Biochemist: How does a nanobody grip a loop-rich surface where greasy side chains lie among acidic ones and exposed backbone? The site belongs to a family 1 purine or other phosphorylase from Arcobacteraceae.

The target sequence: MITSKVLIHTALQPEAQYLINYYKLKQDNSIQNFKLFFNDNIILIVSGMGKTNTIDSLKYVFENYNIKKAINVGIAACCDESIKIGTLFCTNRLLPNINFAPIITVEEPLDSDENLETLLVDMESSYFKETCLKYINDVYVFKVVSDYLDVTIPKKSYVIDLIQKSFKLWEKYI

The starting nanobody: DVQLQESGGGLVQAGGSLRLSCAASGSTRGFLVMGWWRQAPGKEREFVARIIAGRLKQLADSVKGRFTISIDSAENTLALQMNRLKPEDTAVYYCFARGYAVYWGQGTQVTVSS

The two are predicted to dock like this:
Amino acid sequence: MITSKVLIHTALQPEAQYLINYYKLKQDNSIQNFKLFFNDNIILIVSGMGKTNTIDSLKYVFENYNIKKAINVGIAACCDESIKIGTLFCTNRLLPNINFAPIITVEEPLDSDENLETLLVDMESSYFKETCLKYINDVYVFKVVSDYLDVTIPKKSYVIDLIQKSFKLWEKYI
Amino acid sequence: DVQLQESGGGLVQAGGSLRLSCAASGSTRGFLVMGWWRQAPGKEREFVARIIAGRLKQLADSVKGRFTISIDSAENTLALQMNRLKPEDTAVYYCFARGYAVYWGQGTQVTVSS
């Protein structure tokens, strides 16, 4: 009997670290192009930076595992300084007791100009969503506000803390 | 890796105009933020203008209405059009880009004489 697993996608290791520890995930050391961690119920990947790494790692997982639910989790920059750092959003679905906001991913084709008003900006989530939707319907994107488009990159330990503190809000979707 | 190279600085009289350009060695569409910061003698570097995800433009209050920021996708360059320049705009102007890492240009001098 082949049981399905939940796929969790992160771009970078700090976004995954708390979950790896919490679920006691084991690493598949045979994978060279990205990192894959697993237990009986979860496949977690750290895809690496950029569009190509996101798409290729996801294709590998869908081709080699039975996945019926996929979750992206990570940080995002926020354009509105009135939103508190650490606030969690789901960017693609309206969920009870979870904030909703649209997100723009870099490298997406530019539509017409316009009154584009976005709260959140990230590097990979639209490619995650578009790729996963080619295979399954049950897809979630969760983002934690990390900064207001600062000139410095958030520290690794700070990212881990943000993911940890927000995890209880979305844990039930795994 | 990404390298940023500014051009277009120089000496101009108050009320004049200059256009700064920043050439990026990579695609300008791959950055969360691209923009301009400046540093006057004896002062800290300050924000001037930025484009977020190639779409959303923001300018510092001190330059709103006078400066315009844009990306030329065909030439892969970031531009800053500076009009009605004031002596207070005198500074070294730095091109900035952020994605997974942060990149700064070497700076270009803008001098506005009264």

Structural biologist: It has to cover nonpolar patches without stranding polar groups. Every structure and outcome here is computed, not measured.

Biochemist: Take V33L/F96L. Binder Val33 in CDR1 touches target Leu149, and Phe96 in CDR3 touches target Val151.

Structural biologist: The pair is predicted to be neutral, so the starting design remains the incumbent. Leu33 only grazes target Leu149 and Asp150, while Leu96 still covers Val151, suggesting that this contact needs no ring.

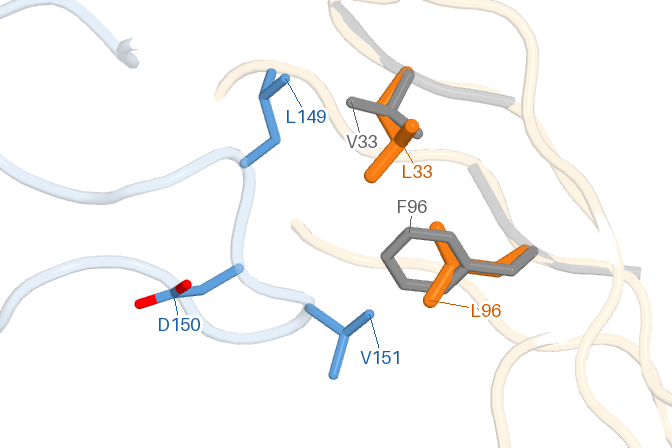
V33L/F96L beside target Leu149, Asp150 and Val151, with old side chains gray, new ones orange and target residues blue. These views use one predicted model apiece and draw its polar contacts as dashes; the discussion ignores those that don't recur across predictions.

Biochemist: And G30S/V33I? Binder Gly30 in CDR1 skims target Val106, Glu107 and Met123, while Val33 meets Leu149.

Structural biologist: Predicted binding is stronger, and this mutant becomes the incumbent. Ser30 rests against target Glu107 and Ile33 against Leu149. A little added bulk may improve the fit at either position.

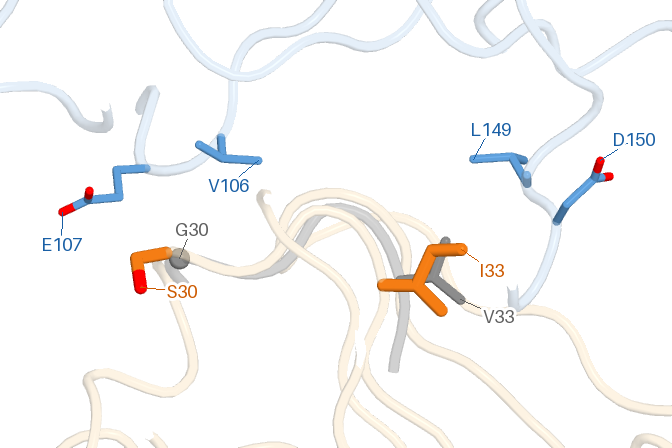
G30S/V33I beside target Val106, Glu107, Leu149 and Asp150.

Biochemist: What about R50M/Y100W? Binder Arg50 in CDR2 touches target Leu149 and hydrogen-bonds to its backbone. Tyr100 in CDR3 contacts target Leu12, Met49 and Met123 and bonds to the Gly50 backbone.

Structural biologist: That is predicted to be very harmful. The nonpolar contacts survive, and Trp100 adds target Ala11, but both hydrogen bonds vanish. Extra greasy surface apparently cannot make up for them.

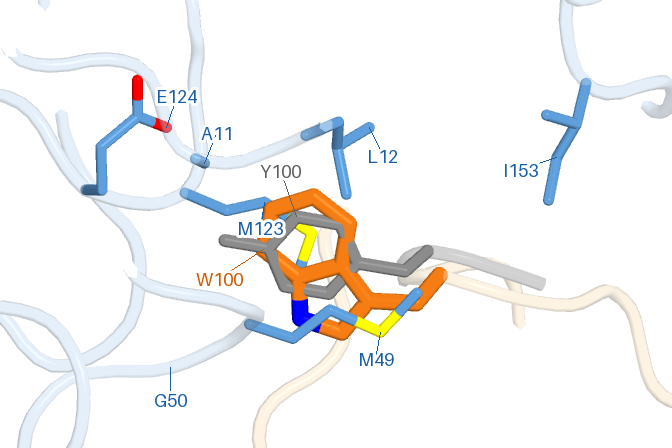
Y100W among target Ala11, Leu12, Met49, Gly50 and Met123.

Biochemist: R29M/L56H? Binder Arg29 in CDR1 hydrogen-bonds to the backbone of target Glu107, and Leu56 in CDR2 leans on target Thr118.

Structural biologist: Predicted binding is weaker, so the incumbent stays. Neither new side chain finds a lasting partner, which probably accounts for the loss.

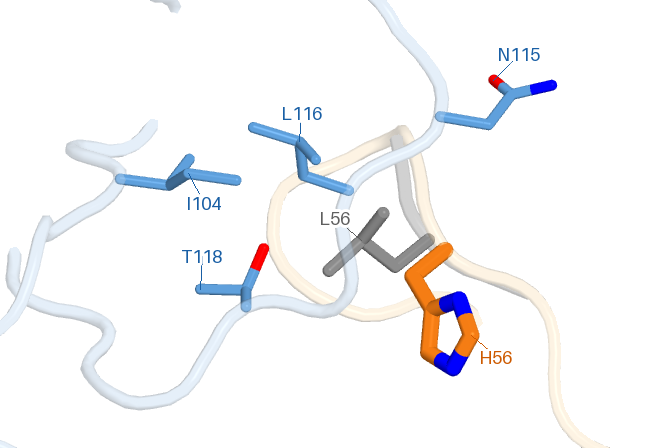
L56H near target Ile104, Asn115, Leu116 and Thr118.

Biochemist: How about R29F/L56Y, changing those same contacts with target Glu107 and Thr118?

Structural biologist: This pair is predicted to be beneficial and is carried forward. Phe29 only brushes target Pro109, but Tyr56 spreads across Ile104, Glu114, Asn115 and Leu116. Nearby, binder Ile52 gains target Leu116, Gly54 forms a backbone hydrogen bond with target Leu110, and Arg55 a salt bridge with target Glu107, which Ser30 releases. CDR2 seems better seated, though neither replacement can be credited alone.

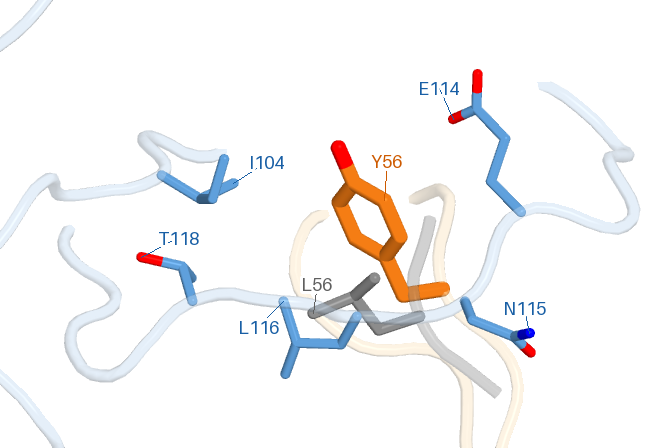
L56Y beside target Ile104, Glu114, Asn115 and Leu116.

Biochemist: Consider S30H/L32F in CDR1. Ser30 lightly touches target Val106 through Pro109 and Met123; Leu32 lies against target Val121, Asp122 and Met123.

Structural biologist: It is predicted to be severely deleterious. No reliable binding arrangement emerges, so there are no new contacts to read. One or both rings may be too bulky.

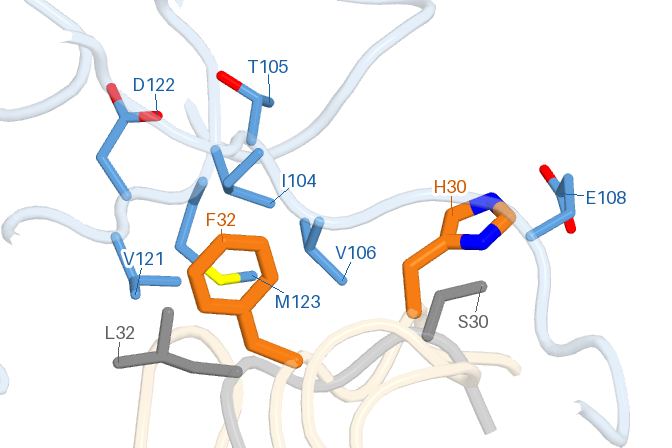
S30H/L32F overlaid on the earlier pose, near target Val106, Glu108, Val121, Asp122 and Met123.

Biochemist: What does Y56R do? The binder's tyrosine covers target Ile104 and Glu114 through Leu116.

Structural biologist: Predicted binding is much weaker. Arg56 keeps only Leu116. Despite some new contacts elsewhere, binder Gly54 and Arg55 lose hydrogen bonds to target Leu110 and Ser112, and Lys57 its salt bridge to target Asp111. Even beside an acidic loop, positive charge seems a poor substitute for the ring.

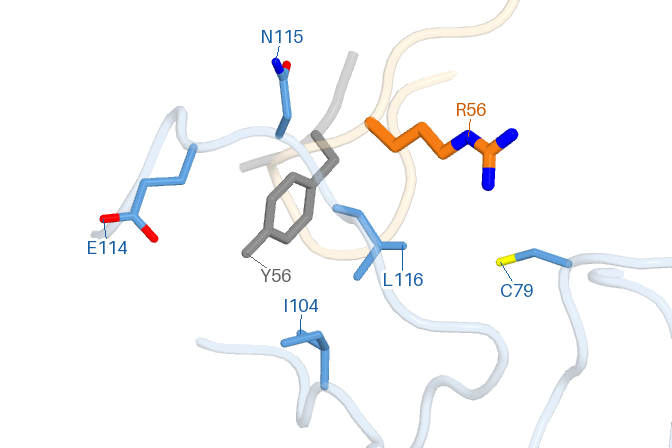
Y56R near target Ile104, Glu114, Asn115 and Leu116.

Biochemist: And I33V/Y56R, with binder Ile33 on target Leu149 and Tyr56 on that same patch?

Structural biologist: This mutant is also predicted to be very harmful. Val33 retains Leu149, but Arg56 merely grazes target Cys79 and Thr118, and the bonds from binder Gly54 and Arg55 disappear again. Losing tyrosine is probably the main cause.

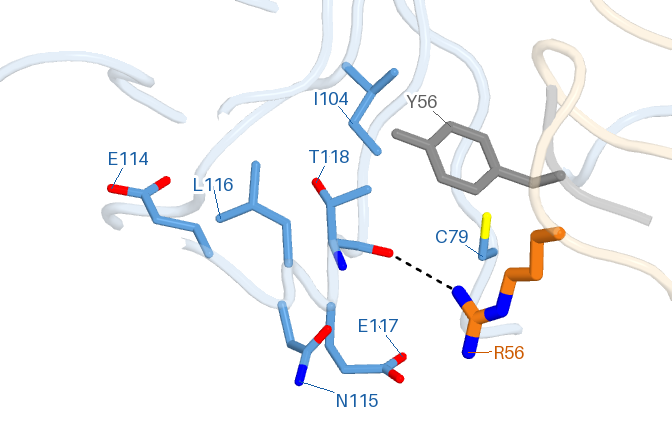
Y56R near target Cys79, Leu116 and Thr118.

Biochemist: G54T/Y100L? Binder Gly54 pairs with the backbone of target Leu110. Tyr100 now contacts target Ala11, Leu12, Met49 and Met123 and hydrogen-bonds to Gly50 and Glu124.

Structural biologist: Far weaker binding is predicted. Thr54 instead bonds to the backbone of target Glu107 and touches Pro109, while Leu100 keeps only target Leu12 and Met49. A displaced CDR2, the missing phenol, or both could be responsible.

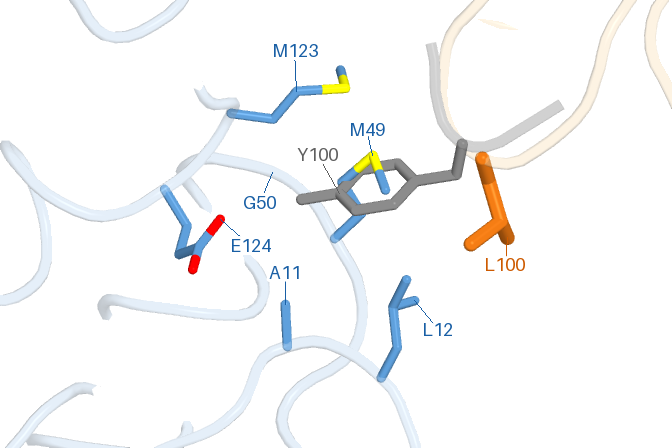
Y100L among target Leu12, Met49, Gly50, Met123 and Glu124.

Biochemist: What of S30P? Binder Ser30 still skims target Val106 through Pro109 and Met123.

Structural biologist: The replacement is predicted to be helpful, giving a new incumbent. Pro30 nestles against target Glu107 and Glu108, and framework Ile71 gains a backbone hydrogen bond to target Asp111, though bonds to target Ser112 go. Proline may stiffen CDR1 in a shape that fits.

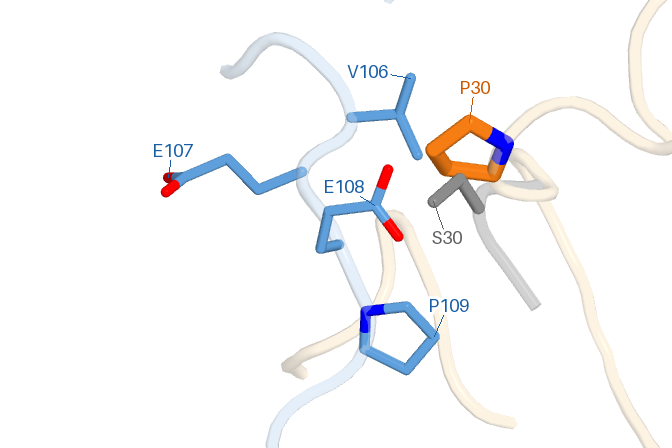
S30P beside target Val106, Glu107, Glu108 and Pro109.

Biochemist: A53W? Ala53 in CDR2 sits against target Val106.

Structural biologist: It is predicted to be highly deleterious, and the nanobody cannot be placed with confidence. A space suited to a methyl group probably cannot hold an indole.

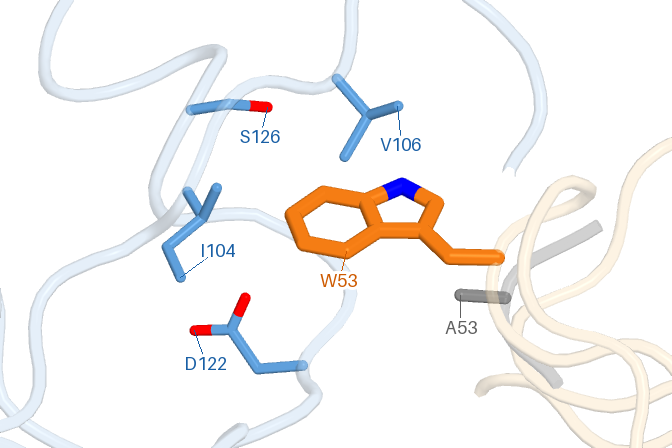
A53W near target Ile104, Val106, Asp122 and Ser126.

Biochemist: How does G54K/V102E fare? Binder Gly54 bonds to target Leu110, and Val102 in CDR3 touches target Thr152.

Structural biologist: Predicted binding is far weaker, again without a trustworthy arrangement. Lysine might distort a turn that relies on glycine, or glutamate might be repelled by the acidic surface; this mutant cannot separate the two.

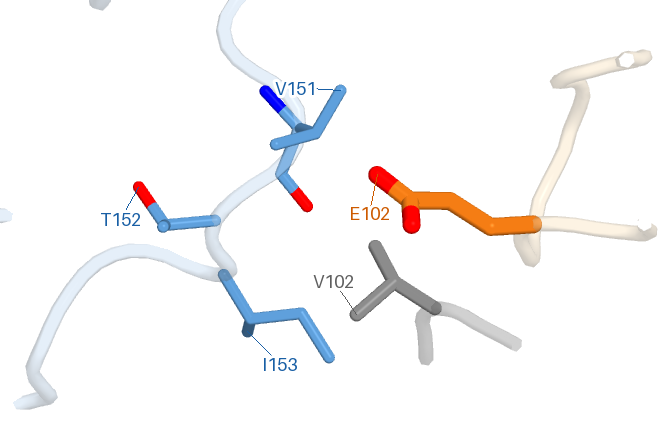
V102E beside target Val151, Thr152 and Ile153.

Biochemist: And R50K? Binder Arg50 still lies on target Leu149 and bonds to its backbone.

Structural biologist: That is predicted to be very harmful. Lys50 hardly reaches Leu149, the hydrogen bond is gone, and links to target Asp111, Asp113 and Asp122 lapse. Since the charge is preserved, arginine's reach and bonding geometry seem to be what matter.

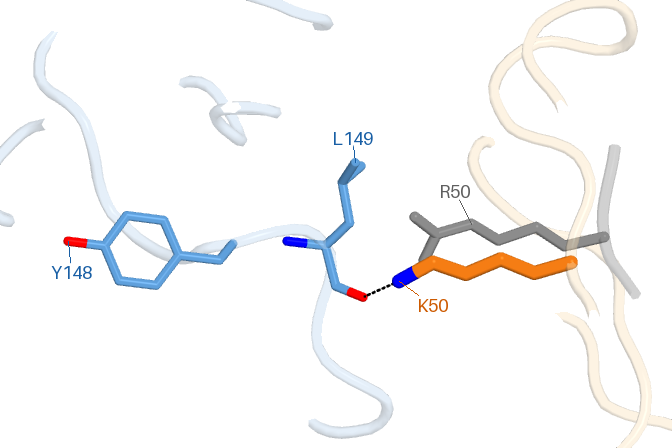
R50K beside target Tyr148 and Leu149.

Biochemist: What about Y56L? Binder Tyr56 currently covers target Glu114, Asn115 and Leu116.

Structural biologist: Much weaker binding is predicted. Leu56 holds only Leu116, and binder Pro30, Ile52 and Ile71 lose contacts with target Glu108, Leu116 and Asp111, respectively. Hydrophobicity alone appears insufficient without tyrosine's broad face.

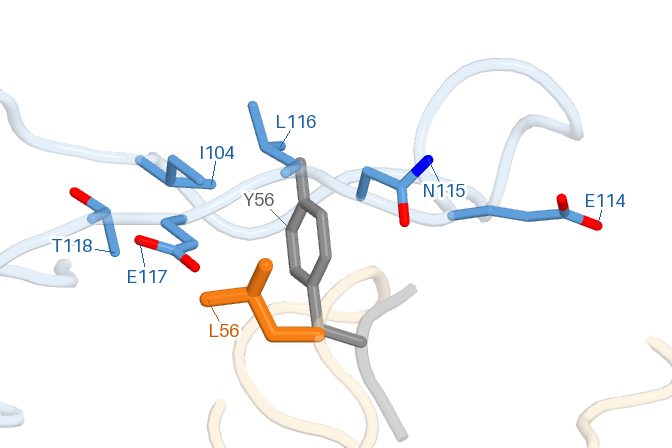
Y56L near target Glu114, Asn115 and Leu116.

Biochemist: P30S/Y56I? Binder Pro30 meets target Glu107 and Glu108, and Tyr56 meets target Glu114 through Leu116.

Structural biologist: The pair is predicted to be deleterious. Ser30 returns to glancing contacts, and Ile56 touches target Leu116 and Thr118, so both positions probably fit less snugly. The contacts do not explain why this costs less than Y56L.

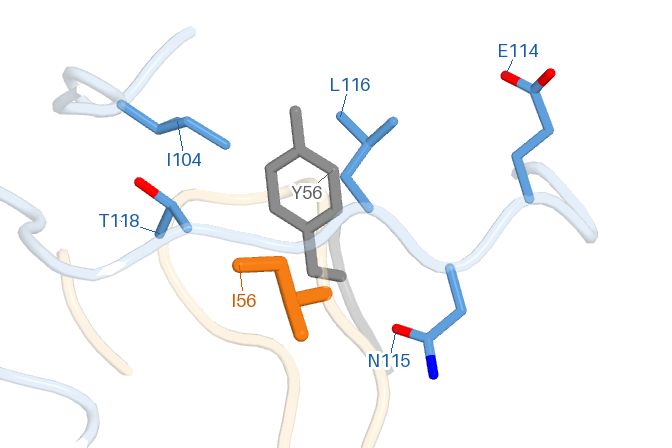
Y56I near target Glu114, Asn115, Leu116 and Thr118.

Biochemist: And F29S? In the incumbent, Phe29 now lies against target Met49 and Gly50.

Structural biologist: Predicted binding is much weaker. Ser29 makes no persistent contact, and binder Lys57 and Ile71 lose their links to target Asp113 and Asp111. The ring likely anchors CDR1 and helps steady the wider interface.

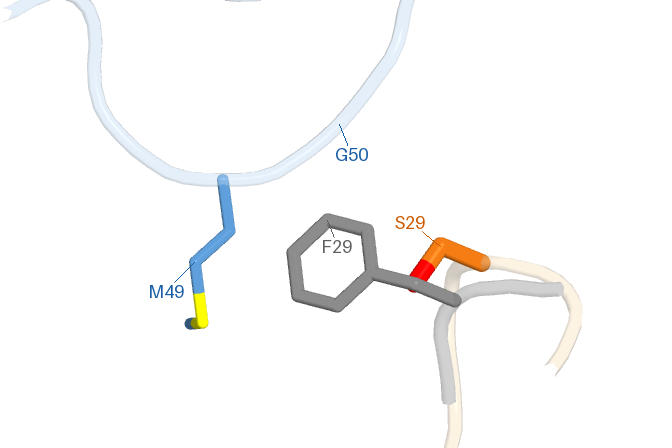
F29S beside target Met49 and Gly50.

Biochemist: Which design comes out best?

Structural biologist: The one carrying R29F/G30P/V33I/L56Y. Its predicted binding is far stronger than the starting nanobody's, and its interface is modelled with confidence.

Its sequence: DVQLQESGGGLVQAGGSLRLSCAASGSTFPFLIMGWWRQAPGKEREFVARIIAGRYKQLADSVKGRFTISIDSAENTLALQMNRLKPEDTAVYYCFARGYAVYWGQGTQVTVSS

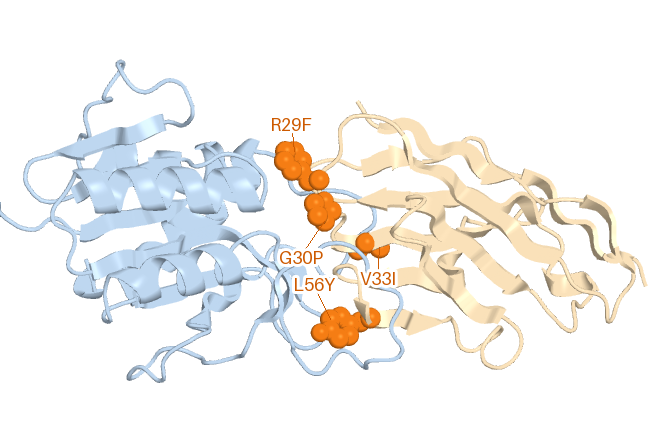
The final complex, with the target pale blue, the binder pale orange and side chains that differ from the start as orange spheres.

Biochemist: So what does this target want from a binder?

Structural biologist: The predictions favor aromatic faces at separate patches: Phe29 on target Met49 and Gly50, Tyr56 along target Glu114 through Leu116, and Tyr100 among target Leu12, Met49 and Met123. They favor hydrogen bonds to the target's backbone, from binder Arg50 to Leu149, Gly54 to Leu110 and Tyr100 to Gly50. Compact Pro30 and Ala53 suit the target stretch from Val106 to Glu108. Binder Leu32, Ile33 and Ile52 supply nonpolar cover, while Arg55, Lys57 and Arg98 pair with target acids, though those salt bridges are not tested directly.

The predictions argue against tryptophan at binder position 53, lysine at 50, serine at 29, and arginine or aliphatic side chains at 56. Less certainly, because the replacements come in pairs, they also discourage enlarging Leu32 or Gly54, making position 102 acidic, or giving up Tyr100.